# Tuning a helical minibinder against a cyanovirin-N domain

The target is a cyanovirin-N domain-containing protein from the leotiomyceta group of fungi. The site is built from loops, strands and short helical stretches, with many glycines, asparagines and acidic side chains alongside an accessible phenylalanine.

Target sequence: MTFHYSAEDIRVDDGHILRARLQRADGEYNDAELDLNNHIGNDNGSFVWDGEGFSGSAENVHFSIEGDGEVPVLRATLFDGDGNGTERDLNLGERVSNNDGNFEYN

The binder has 63 residues and three helices.

Starting binder: DYEEETERERERRRERAIRRMAQRARRLLEAGDYDELRKMLKGMSPRLRRRVFAQMRAEAAAA

Every structure and binding outcome here comes from computation, not from measurement. Each variant is made from, and compared with, the parent sequence, meaning the best design so far. Mutations always refer to the binder.

## The nonpolar middle of the interface

Does L48Y make this a better binder?

Result: No, it is predicted to be a far worse one. In the parent, Leu48 on helix 3 rests against target Phe79 and Gly81. With tyrosine there, the binder has no reliable placement on the target. The larger, rigid ring probably cannot fit a space that suits leucine.

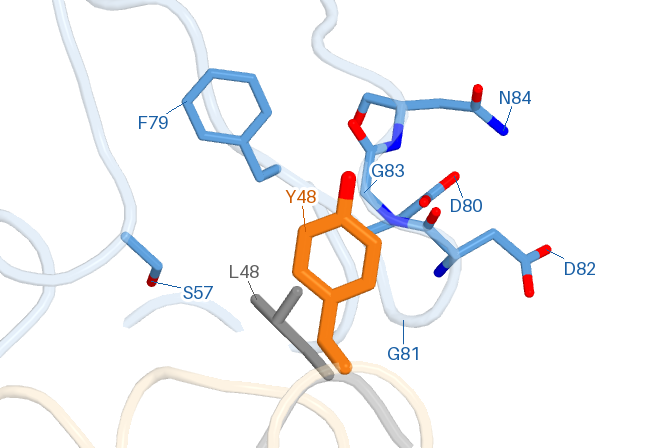
L48Y laid onto the parent's pose near target Phe79 and Gly81, with the old side chain gray, the new one orange and target residues blue. The close-ups each come from a single predicted structure, whose polar contacts are dashed; the discussion ignores those that don't recur across predictions.

How does M40H change binding to the target?

Result: It erodes predicted binding. Met40, on binder helix 2, lies over target Gly56, while the histidine variant's position is uncertain. Glycine leaves its backbone exposed, and a nonpolar chain may cover that surface better than a polar ring.

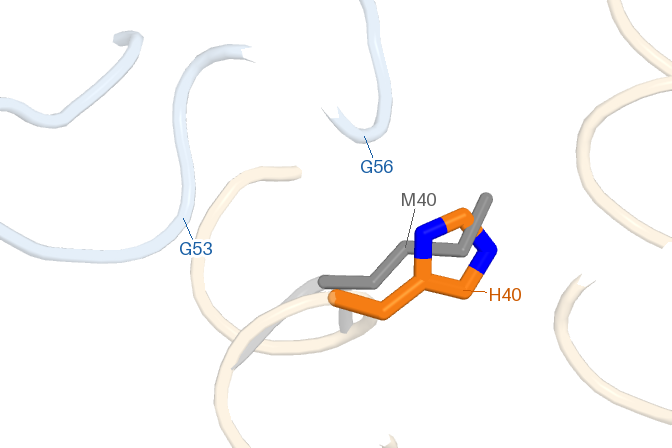
M40H beside target Gly53 and Gly56.

## The acidic rim and its neighbours

Does a variant with K42R and G43Y bind more tightly than the parent sequence?

Result: No; modelled binding is much weaker. On helix 2, the parent's Lys42 leans on target Glu52, and its Gly43 grazes target Asn42, Glu52, Gly53 and Ser57. The variant finds no convincing fit. Tyrosine may crowd this close approach, although the pair of mutations cannot be separated here.

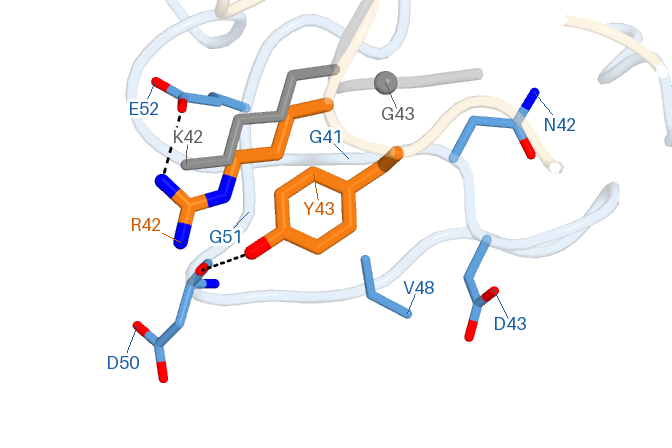
K42R and G43Y near target Asn42, Asp50 and Glu52.

Say we put R51Y into the binder. Gain, loss or no real change?

Result: A predicted loss. Arg51, on binder helix 3, hydrogen-bonds to the backbone of target Asp82. Tyrosine still touches that residue but gives up both the bond and the positive charge. Elsewhere, binder Arg14 and Arg24 lose their packing against target Asn84 and Gly56, respectively.

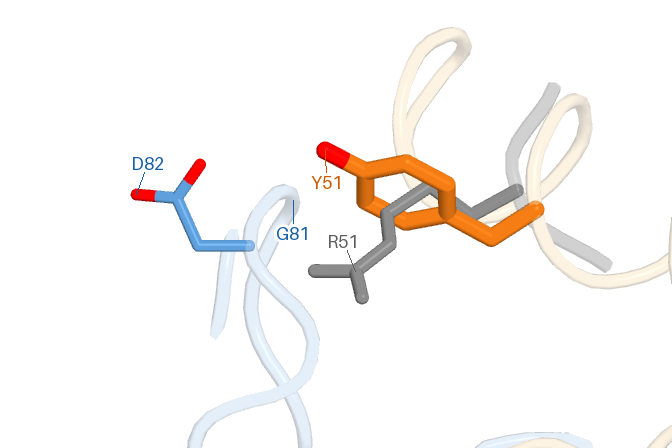
R51Y next to target Gly81 and Asp82.

Does R51L, at the same position, improve the binder?

Result: No, it is computed to be worse. Leucine also meets target Asp82 without the hydrogen bond, and binder Arg24 again stops packing against target Gly56. Both replacements are neutral, suggesting that this acidic loop prefers a positively charged partner.

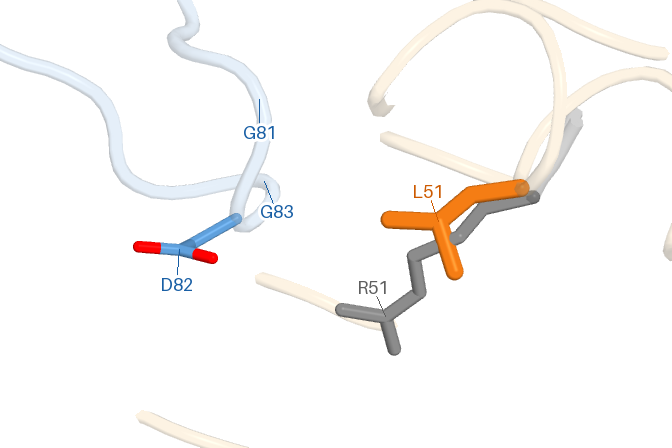
R51L alongside target Gly81, Asp82 and Gly83.

What do R20Q and K42P together do to binding?

Result: They sharply erode it in the prediction. In the parent, Arg20 on helix 1 forms a salt bridge with target Glu59, and Lys42 contacts target Glu52. The variant has no dependable binding geometry. Both charges are gone, and proline could also distort the end of helix 2, so either mutation may be responsible.

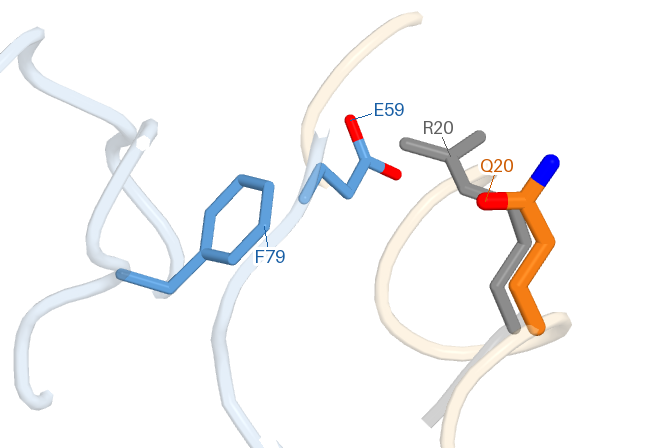
R20Q with target Glu59 and Phe79.

## Along helices 1 and 2

Does the R14Q variant hold the target more tightly than the parent?

Result: No; binding is expected to be weaker. Arg14, on binder helix 1, lies along target Asp82, Gly83 and Asn84 and hydrogen-bonds to Asn84. Glutamine keeps all of this except the Asp82 contact, which suggests that arginine's reach and charge matter beside the aspartate.

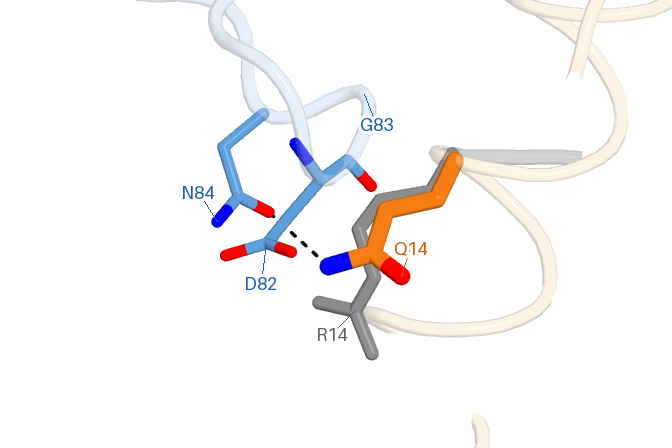
R14Q near target Asp82, Gly83 and Asn84.

Suppose we combine M21H and R38N. Does binding gain, lose or hold steady?

Result: A large predicted loss. The parent's Met21, on helix 1, sits against target Ser57 and Phe79, while its Arg38, on helix 2, pairs with the charge of target Glu52. No clear arrangement emerges for the variant. Added polarity beside the phenylalanine and the missing salt bridge could both contribute.

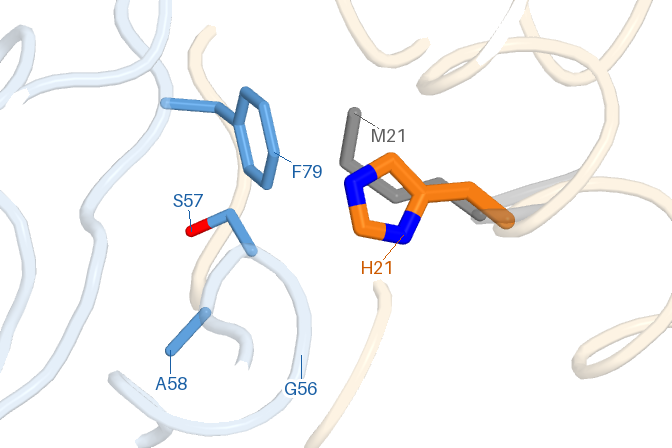
M21H beside target Gly56, Ser57 and Phe79.

Do G43I and R47M make a better binder?

Result: No, the prediction is for a far worse one. Binder Gly43 only brushes the target, while Arg47 on helix 3 touches target Gly81 and forms a salt bridge with target Asp82. The variant cannot be placed with confidence. Bulk at position 43 is again a suspect, but so is the lost charge.

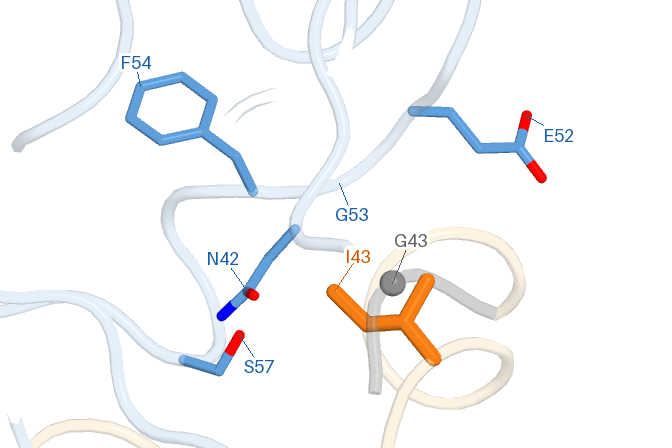
G43I among target Asn42, Glu52, Gly53 and Ser57.

How does binding respond when R14Q is paired with R24A?

Result: Predicted binding falls steeply. Arg24, on binder helix 1, hydrogen-bonds to the backbone of target Ser55 and Gly56 and rests on the latter. Alanine's side chain cannot make those bonds, and the variant lacks a well-defined fit. R14Q alone is less damaging, so R24A appears to add a cost of its own.

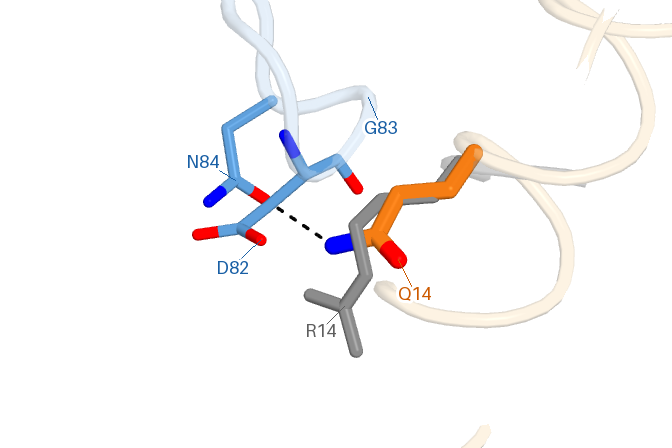
R14Q and the target stretch from Asp82 to Asn84.

Does R24N on its own give tighter binding than the parent sequence?

Result: No; modelled binding is weaker. Asparagine can donate hydrogen bonds, but it makes no lasting target contact here, probably because it is too short to reach the backbone that arginine holds. The binder also loses its Arg38 salt bridge to target Glu52 and its Met44 contact with target Ser57.

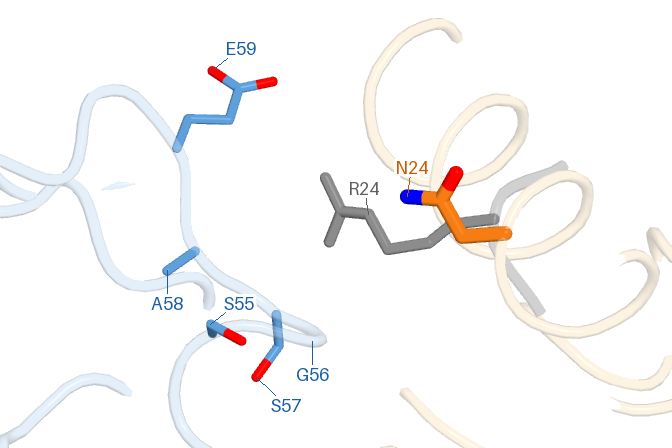
R24N with the target segment from Ser55 to Glu59.

## The binder's loop and the start of helix 3

Say we introduce K42R and S45T. Gain, loss or no real change?

Result: A computed loss. Locally, the contacts look richer. Binder Arg42 turns lysine's contact with target Glu52 into a salt bridge, and Thr45 in the binder's loop settles against target Asn44 and Gly81, which serine only skims. However, the binder loses its Arg38 bridge to the same glutamate, along with its Arg24 and Met44 packing, and these losses may outweigh the gains.

Since K42R is compatible with a defined fit here, G43Y looks the likelier cause of the earlier large drop.

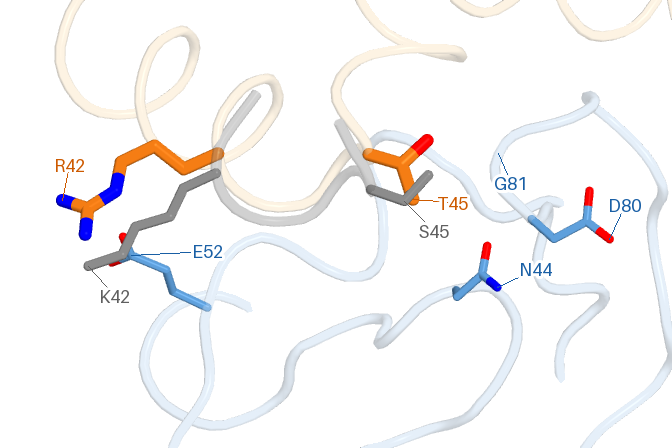
S45T and K42R with target Asn44, Glu52, Asp80 and Gly81.

Is the binder better with L48K?

Result: No, it is predicted to be much worse. Leucine's fit against target Phe79 and Gly81 gives way to no trustworthy placement at all. Despite the acidic residues nearby, burying a charge here is probably costly. Together with L48Y, this points to a need for a medium-sized nonpolar side chain.

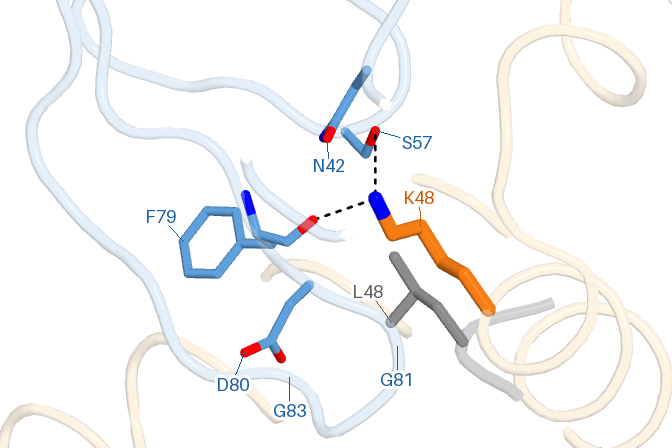
L48K near target Phe79, Asp80 and Gly81.

How does S45P affect binding?

Result: It greatly boosts predicted binding, and this variant becomes the parent sequence. Where the binder's serine hardly reaches target Asn44, Asp80 and Gly81, proline nestles against target Asn42, Asn44 and Asp80. Its ring adds contact surface and restricts the backbone, which may hold the loop in a shape suited to the target. The gain comes even though binder Arg24 and Met44 lose their packing against target Gly56 and Ser57.

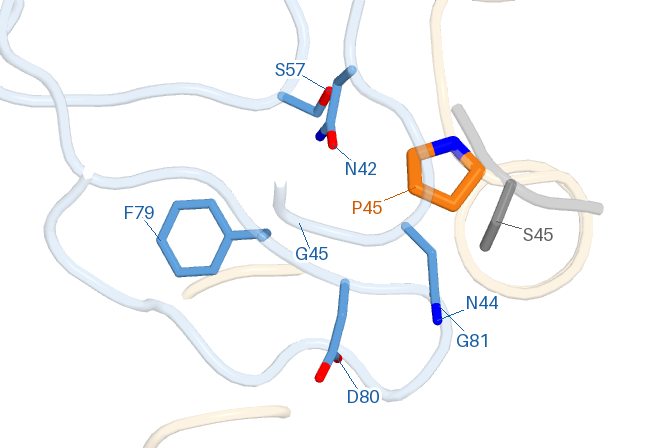
S45P among target Asn42, Asn44 and Asp80.

## Across the helical bundle

With Pro45 in place, does R26M tighten binding?

Result: No, predicted binding is essentially unchanged, and the mutation is not kept. At this position on helix 1, neither arginine nor methionine makes a persistent contact with the target, which probably explains the indifference.

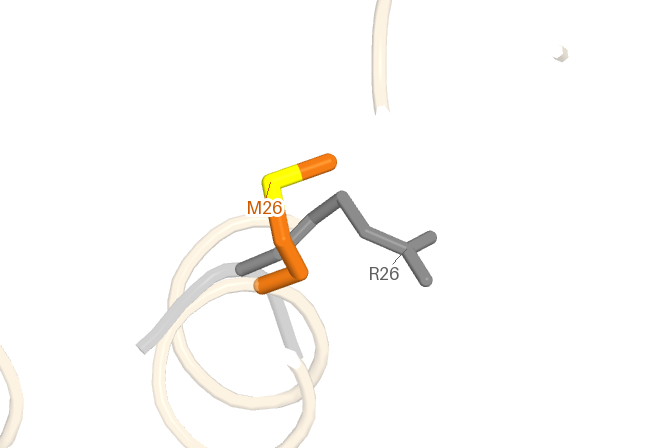
R26M, with no target residue close enough to be drawn.

Suppose we add M40I and R51K to the Pro45 parent. Gain, loss or neither?

Result: A predicted gain, and both mutations are carried forward. Binder Ile40 covers target Gly56 as methionine does, staying nonpolar where histidine does not. Binder Lys51 rests against target Asp82 without arginine's backbone hydrogen bond. Unlike tyrosine or leucine, it keeps the positive charge, hinting that charge matters more than that bond.

Elsewhere, binder Glu36 gains a hydrogen bond to target Asn37 and binder Met44 meets target Gly56, while the bridge from binder Arg38 to target Glu52 disappears. Neither mutation is tested alone, so the credit belongs to the pair.

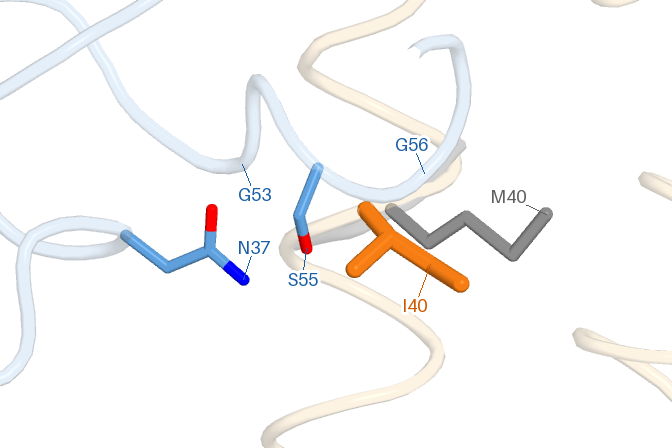
M40I near target Asn37, Gly53, Ser55 and Gly56.

## What this target wants from a binder

The best design carries M40I, S45P and R51K. It has a confidently modelled interface and is predicted to bind far better than the starting design.

Final binder: DYEEETERERERRRERAIRRMAQRARRLLEAGDYDELRKILKGMPPRLRRKVFAQMRAEAAAA

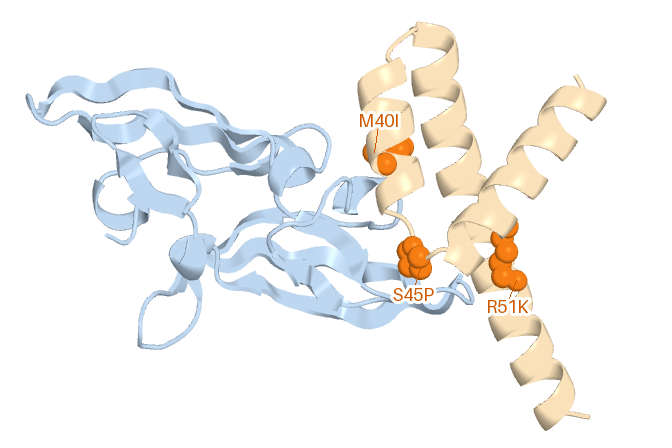
The whole final complex, with the target pale blue, the binder pale orange and the side chains that differ from the start as orange spheres.

The predictions favor a nonpolar centre. Binder Ala17, Met21 and Leu48 gather around target Phe79, while binder Ile40 and Met44 cover target Gly56. In the binder's loop, proline at position 45 is the clearest single improvement, fitting against target Asn42, Asn44 and Asp80.

Around that centre, they favor long, positively charged side chains. Binder Arg20, Lys39, Lys42 and Arg47 form salt bridges with target Glu59, Asp35, Glu52 and Asp82, respectively, although no variant isolates their individual worth. The evidence is more direct for arginine at binder position 14, which hydrogen-bonds to target Asn84, and at position 24, which reaches the backbone of target Ser55, Gly56 and Ala58. Position 51 appears to accept arginine or lysine.

The predictions argue against tyrosine or lysine at binder position 48, histidine at 40, and neutral replacements at 14, 24 and 51. Bulky residues at 43, proline at 42 and histidine at 21 also look risky, though each is seen only alongside another mutation.